A nanobody against a DUF3572 domain-containing protein from Rhodospirillales

Target, the DUF3572 protein or one domain of it: MKAEQAETIGLMALAYLAGREDLLQRFLGETGMSAGDLRAAAGDPAALGGILDFLLGDDSRVLDFAAGAGLRPEDPLRARHSLPGHHPGDRGAL

Starting nanobody: QVKLEESGGGLVQAGRSLRLSCAASEHLSPYDLTGWFRQAPGKERESVAVIVEGFGLNSYADSVKGRFTISRDNAKKTLYLQMNSLKPEDTAVYYCAAIGFGGDTEGSWGQGTQVTVSS

The site is a mostly helical face of the target. Binder L33 in CDR1, framework F37 and I99 in CDR3 gather around target M12, while F55 and L57 in CDR2 cover target L14, R39 and A42. Among the polar contacts, binder S47 hydrogen-bonds to target Q5 and T8, and binder E44 and E46 form salt bridges with target R78 and K2.

All structures and outcomes here are a structural model's predictions, plausible but untested by experiment. Numbering runs sequentially along each chain and follows no antibody scheme. Every change is in the binder, and each candidate is built on and compared with the running best, initially the starting nanobody.

1. F55→Y in CDR2 comes with E106→L in CDR3. F55 lies against target L14 and R39, with a backbone hydrogen bond to R39, while E106 only grazes target G68. The pair is predicted to weaken binding and is dropped. The model cannot place this candidate reliably. Tyrosine's hydroxyl may suit a greasy patch poorly, but either change could be responsible.

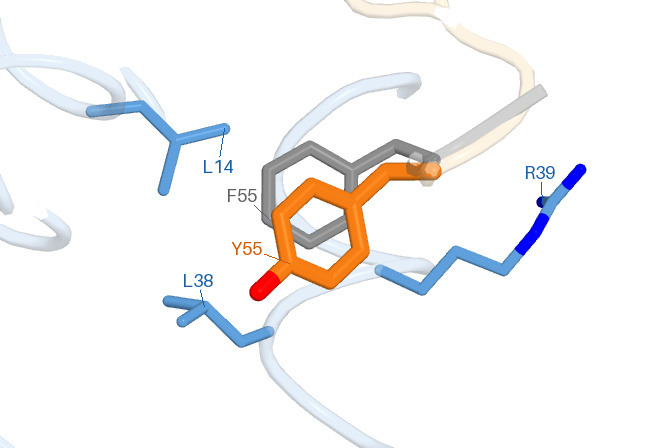
F55→Y laid onto the earlier pose, with the old side chain gray, the new one orange, and target L14, L38 and R39 blue. Only one of the repeated predictions is pictured each time, with dashes for its possible hydrogen bonds; only those that persist from model to model count as bonds in the text.

2. L33→P alters the CDR1 leucine that rests on target L11 and M12. Predicted affinity is far lower, so leucine stays. No dependable pose emerges, but proline shortens the side chain's reach and removes a backbone NH, which may disturb both packing and loop shape.

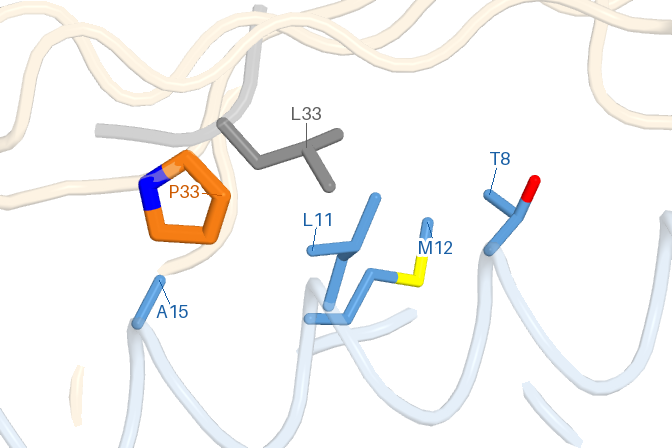
L33→P beside target T8, L11, M12 and A15.

3. L33→I puts an isomer at the same contact with target L11 and M12. It comes out behind in the prediction and is set aside. Its placement is uncertain. Since size and hydrophobicity hardly change, the position probably depends on shape, with isoleucine branching closer to the backbone.

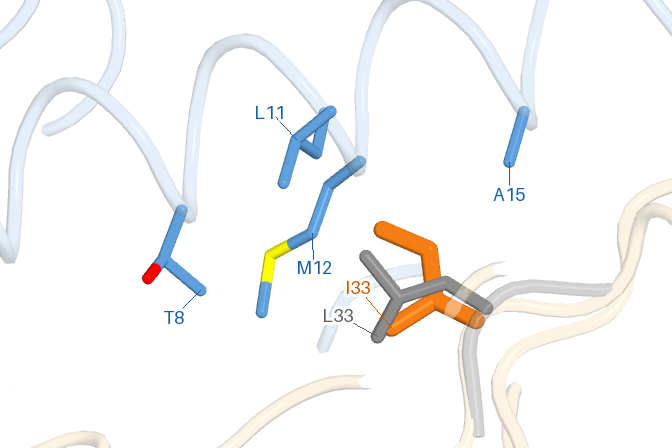
L33→I with target T8, L11, M12 and A15.

4. F55→K and F101→R exchange two aromatic rings for positive charges. F55 leans on target L14 and R39, and F101 in CDR3 brushes target A15 and G19. The combination is computed to be strongly unfavorable, and neither is kept. Lysine near target R39 could be repelled, though there is no trustworthy pose and the two effects cannot be separated.

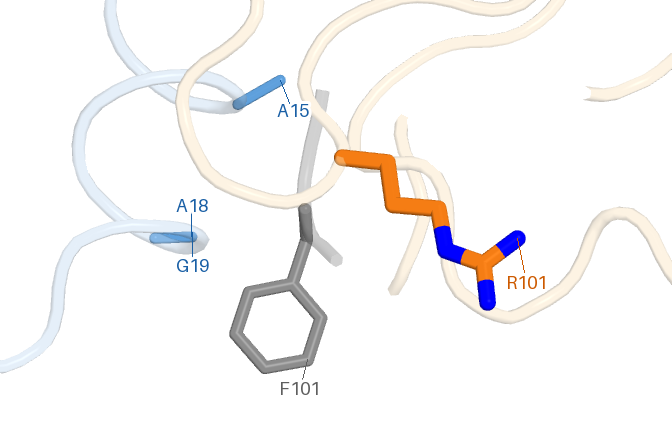
F101→R laid onto the earlier pose, near target A15, A18 and G19.

5. F55→D alone replaces the ring that meets target L14 and R39. It is predicted to diminish binding greatly and is discarded. The contacts are unresolved. Aspartate might in principle pair with arginine, so the result suggests that covering L14 and the aliphatic stem of R39 matters more than matching charge.

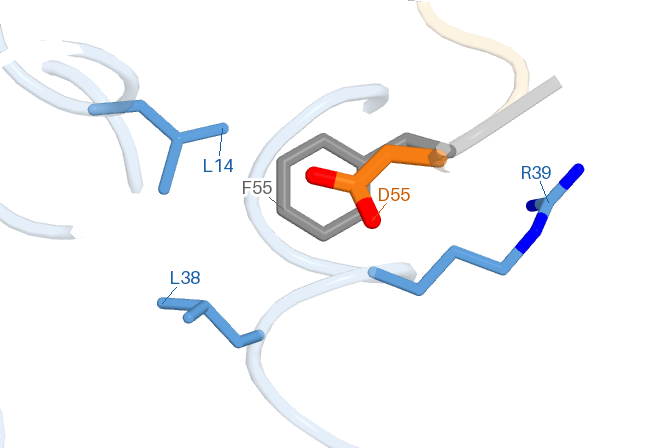
F55→D laid onto the earlier pose, near target L14, L38 and R39.

6. L33→S is paired with F101→L. L33 sits on target L11 and M12, while F101 skims target A15 and G19. This candidate falls far behind in the prediction and is dropped. It has no reliable pose; both changes remove nonpolar surface, and either may contribute.

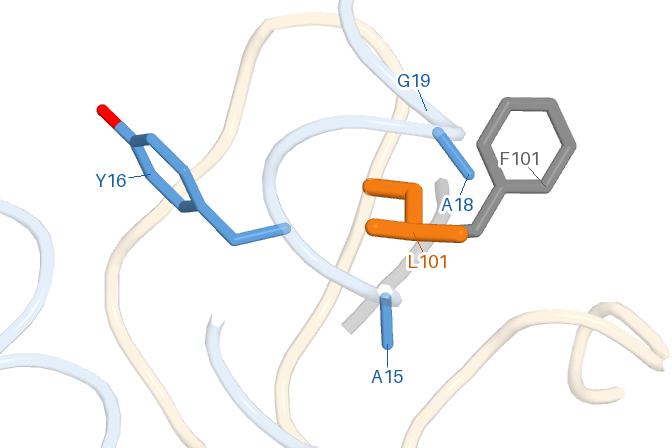
F101→L beside target A15, Y16, A18 and G19.

7. L33→G removes the side chain touching target L11 and M12. Predicted affinity is lower, and the running best stands. Lost packing and a looser backbone are plausible causes, although the model settles on no clear arrangement.

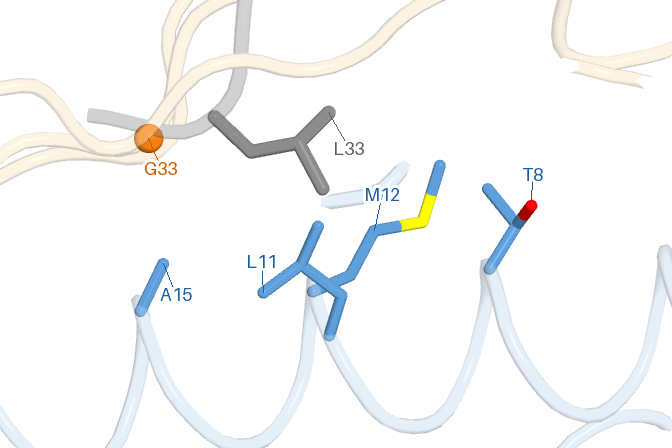
L33→G opposite target T8, L11, M12 and A15.

8. L33→W enlarges the residue against target L11 and M12, and E106→Q neutralizes one at the fringe of target G68. Together they are computed to be unfavorable and are not kept. With an uncertain pose and two changes, the cause is open, but an oversized indole would fit a preference for leucine's shape.

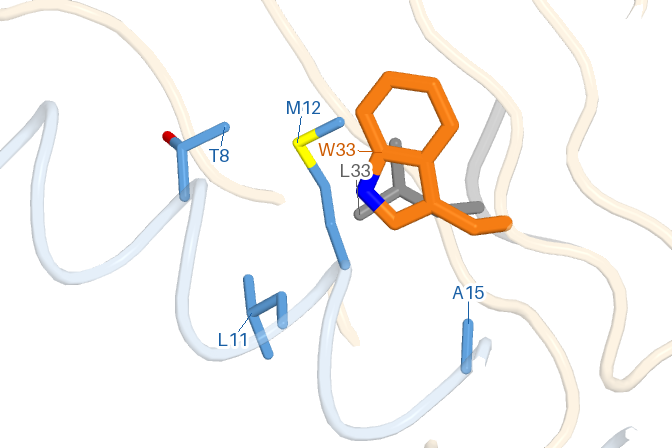
L33→W with target T8, L11, M12 and A15.

9. G100→L adds a side chain at a CDR3 position with no lasting target contact. The change is predicted to weaken binding, so glycine remains. There is no secure pose to explain this; the loop may need glycine's small size or flexibility.

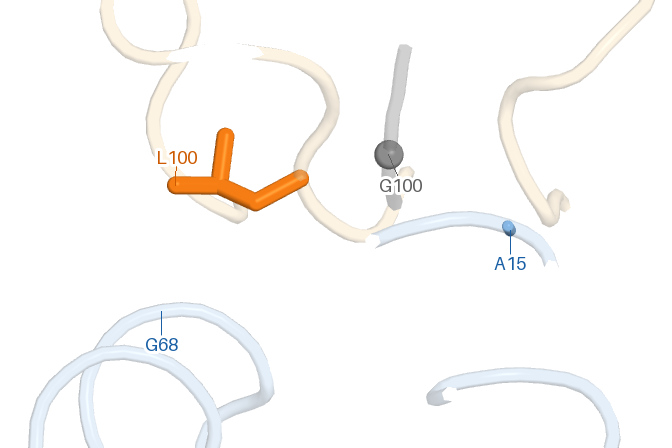
G100→L near target A15 and G68.

10. L57→V shortens the CDR2 residue lying on target A42. It is predicted to strengthen binding and becomes the running best. Valine keeps A42 and also meets target L11, so the more compact side chain probably lets the loop settle against this hydrophobic patch.

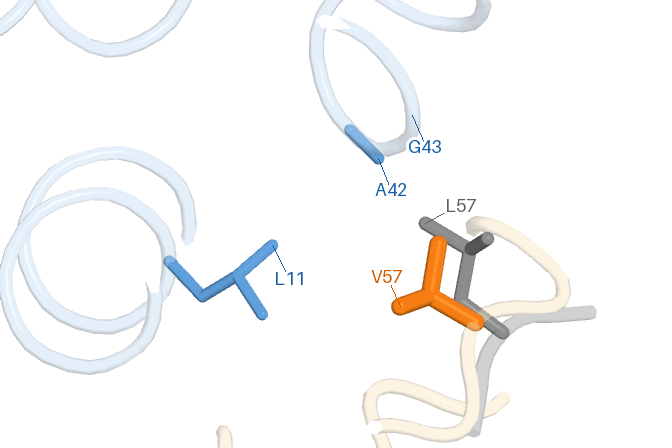
L57→V beside target L11, A42 and G43.

11. G56→E and S59→V both fall in CDR2, where G56 has no persistent target contact and S59 just reaches target L11. The pair comes out ahead in the prediction, and both are carried forward. V59 packs against target E4, while E56 finds no steady partner. Added packing by valine is the likelier explanation, though this candidate does not isolate it.

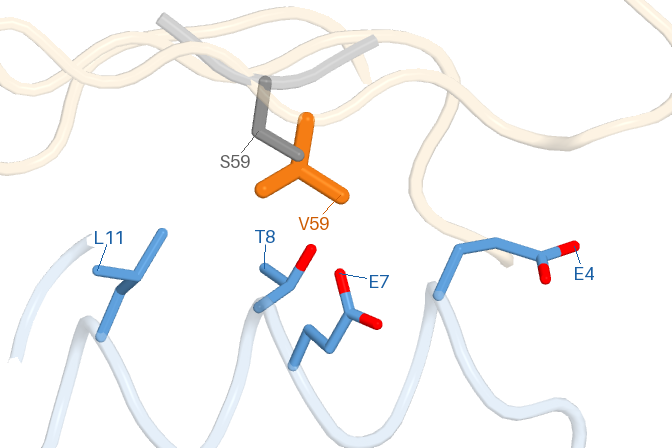
S59→V with target E4, E7, T8 and L11.

12. G107→P changes the CDR3 glycine whose backbone hydrogen-bonds to the backbone of target G68. Predicted affinity drops sharply, and glycine is retained. Proline touches target G68 and A69, but the hydrogen bond disappears, as does the contact of binder F37 with target T8. Proline has no amide hydrogen and restricts the backbone, and its packing apparently cannot compensate.

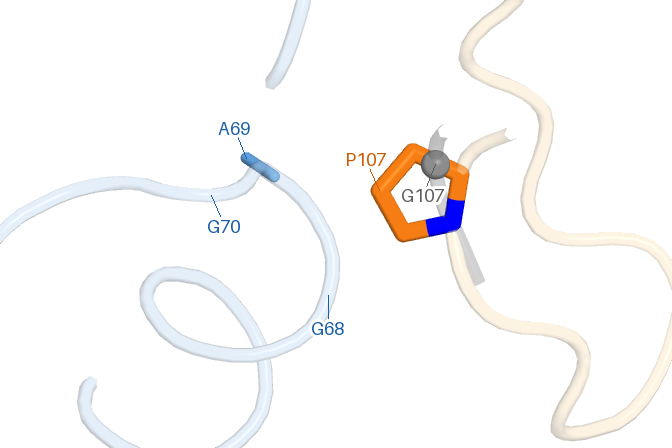
G107→P next to target G68, A69 and G70.

13. Y31→V trims a CDR1 residue in glancing contact with target A15. Predicted binding is essentially unchanged, so the running best keeps tyrosine. Valine makes no steady contact. Elsewhere, binder V52 gains target L14, binder V57 gains target R39, and binder F101 replaces I99 on target M12. The ring at position 31 seems to contribute little.

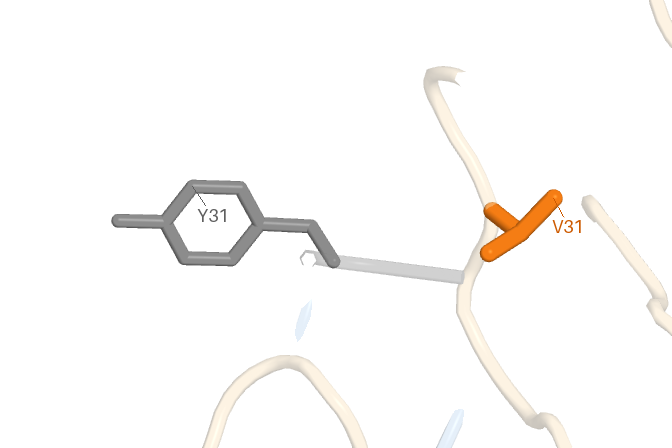
Y31→V with the old binder laid onto the new pose and no target residue close enough to draw.

14. G54→A adds a methyl group to a CDR2 glycine that has no regular target contact. The change is computed to be favorable and joins the running best. Alanine meets target A18, binder V59 gains target A42, and binder F101 takes over from I99 on target M12. The methyl probably fills a small gap and may also steady the loop.

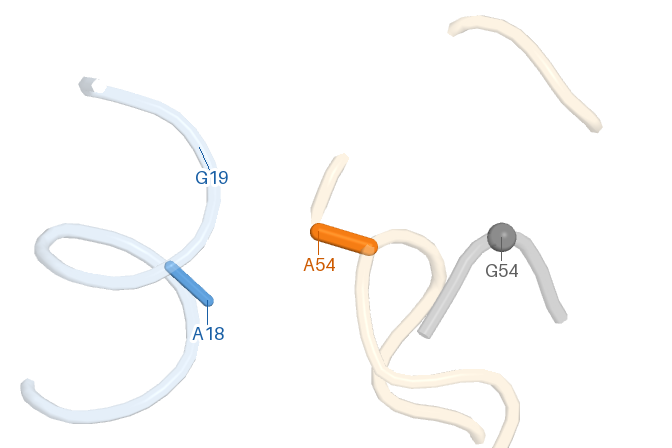
G54→A near target A18 and G19, with the old binder laid onto the new pose.

15. V52→I lengthens a CDR2 residue resting on target A15. It comes out about level in the prediction and is not adopted. Isoleucine holds A15 and adds target L14, but binder F101 loses target M12, so gain and loss may cancel.

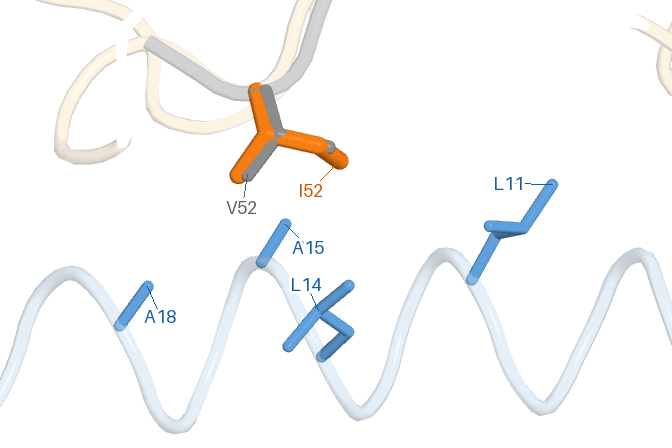
V52→I among target L11, L14, A15 and A18.

16. V59→S restores the original serine where valine now contacts target L11 and A42. The reversion is predicted to weaken binding greatly, and valine stays. Serine only grazes target E7 and L11, and the binder shifts, its D32 and L33 leaving target A15 as other contacts form. Because E56 is still present, this isolates the value of V59, probably as a hydrophobic support for the pose.

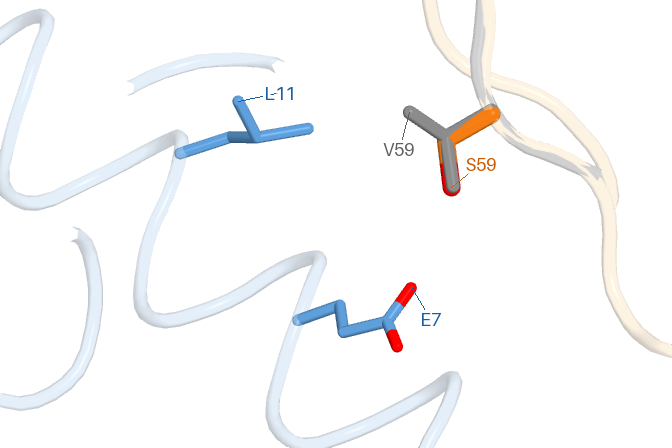
V59→S near target E7 and L11, with the old binder laid onto the new pose.

17. V50→F and V59→M enlarge two CDR2 residues, the first lightly touching target L11 and the second seated on L11 and A42. Predicted affinity is much lower, and both valines remain. F50 packs against target T8 and L11, which M59 scarcely reaches. The pose moves, taking binder D32 and L33 off target A15 and bringing binder D62 near the like charge of target E4. The combined bulk may push the binder out of register.

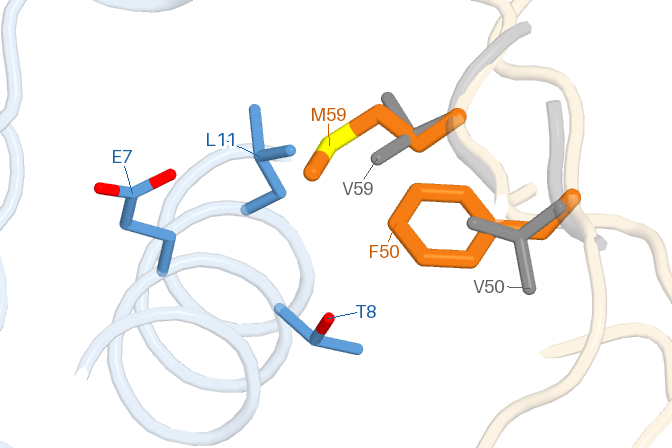
V50→F and V59→M by target E7, T8 and L11, with the old binder laid onto the new pose.

18. L33→Y comes with V59→K. L33 now lies on target M12 and A15, and V59 on target L11 and A42. The pair is computed to be highly unfavorable and is rejected. Tyrosine contacts target L11, M12 and A15, while lysine keeps L11 and forms a salt bridge with target E7. However, binder D32, E44 and E46 lose packing contacts, and binder D62 approaches target E4. The new interactions seem not to repay the disturbed fit, though neither change can be blamed alone.

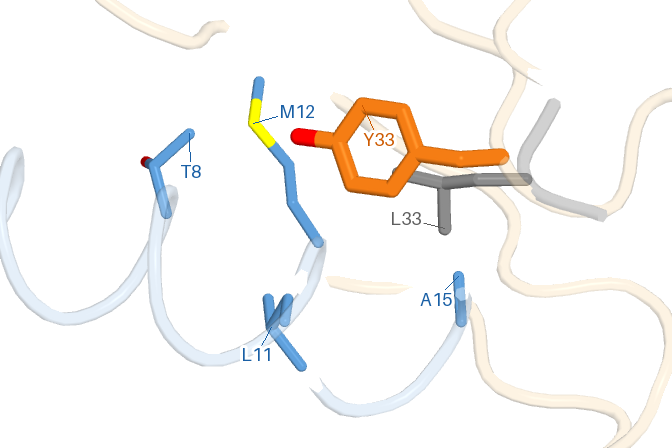
L33→Y beside target T8, L11, M12 and A15.

19. D32→N turns the CDR1 aspartate against target A15 into its neutral amide. This is predicted to diminish binding severely, so aspartate stays. Asparagine still touches A15, and the only contact lost is between binder F55 and target L24. That hardly explains so large an effect; the carboxylate may help organize the binder's loops.

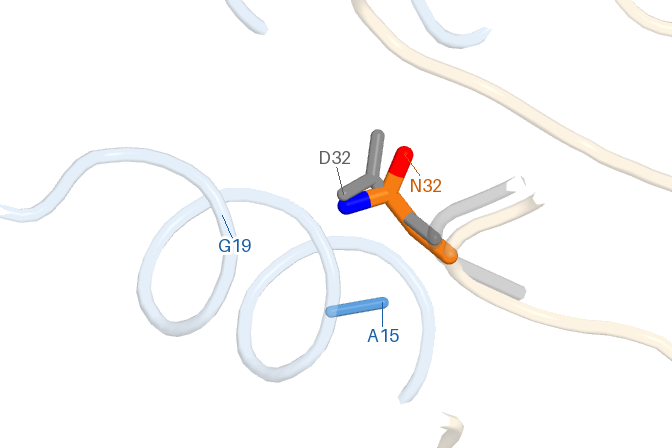
D32→N near target A15 and G19.

The overall best is candidate 14, which carries G54→A, G56→E, L57→V and S59→V and has far higher predicted affinity than the starting nanobody.

Its sequence: QVKLEESGGGLVQAGRSLRLSCAASEHLSPYDLTGWFRQAPGKERESVAVIVEAFEVNVYADSVKGRFTISRDNAKKTLYLQMNSLKPEDTAVYYCAAIGFGGDTEGSWGQGTQVTVSS

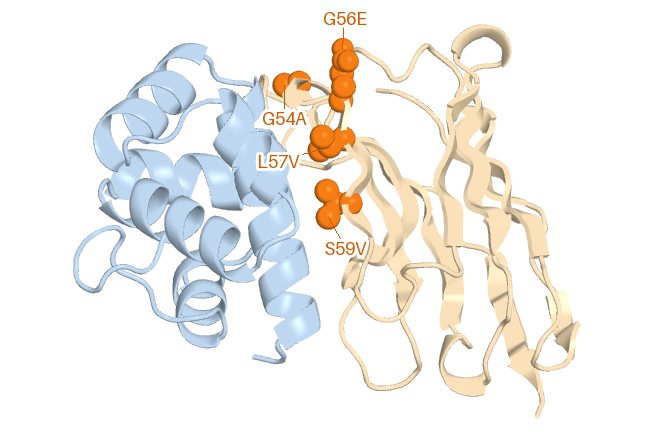
The final complex, with the target pale blue, the binder pale orange and the side chains that differ from the start as orange spheres.

The predictions favor a closely fitted hydrophobic surface with two aromatic anchors. Binder F55 lies among target L14, A18, L24, L38 and R39, and binder F101 among target M12, A15, Y16, F65, G68 and A69, with backbone hydrogen bonds to R39 and R20 respectively. Phenylalanine is the choice at both, although F101 is only ever changed alongside another residue. In CDR1, the preference is for leucine at 33, over target M12 and A15, and aspartate at 32. Framework F37 and S47 hold target T8, and alternatives there are untested.

Around F55, the predictions favor compact nonpolar residues in CDR2: alanine at 54 against target A18, valine at 57 against target R39, and valine at 59 over target L11 and A42. The contribution of E56 is unknown, while valine at 31 and isoleucine at 52 are tolerated without predicted gain. The model argues against charge at 55, reshaping 33, neutralizing 32, polar or bulky replacements around 59, leucine at 100 and proline at 107. On this target, an extra contact or salt bridge appears to be worth little if it unseats the surrounding interface.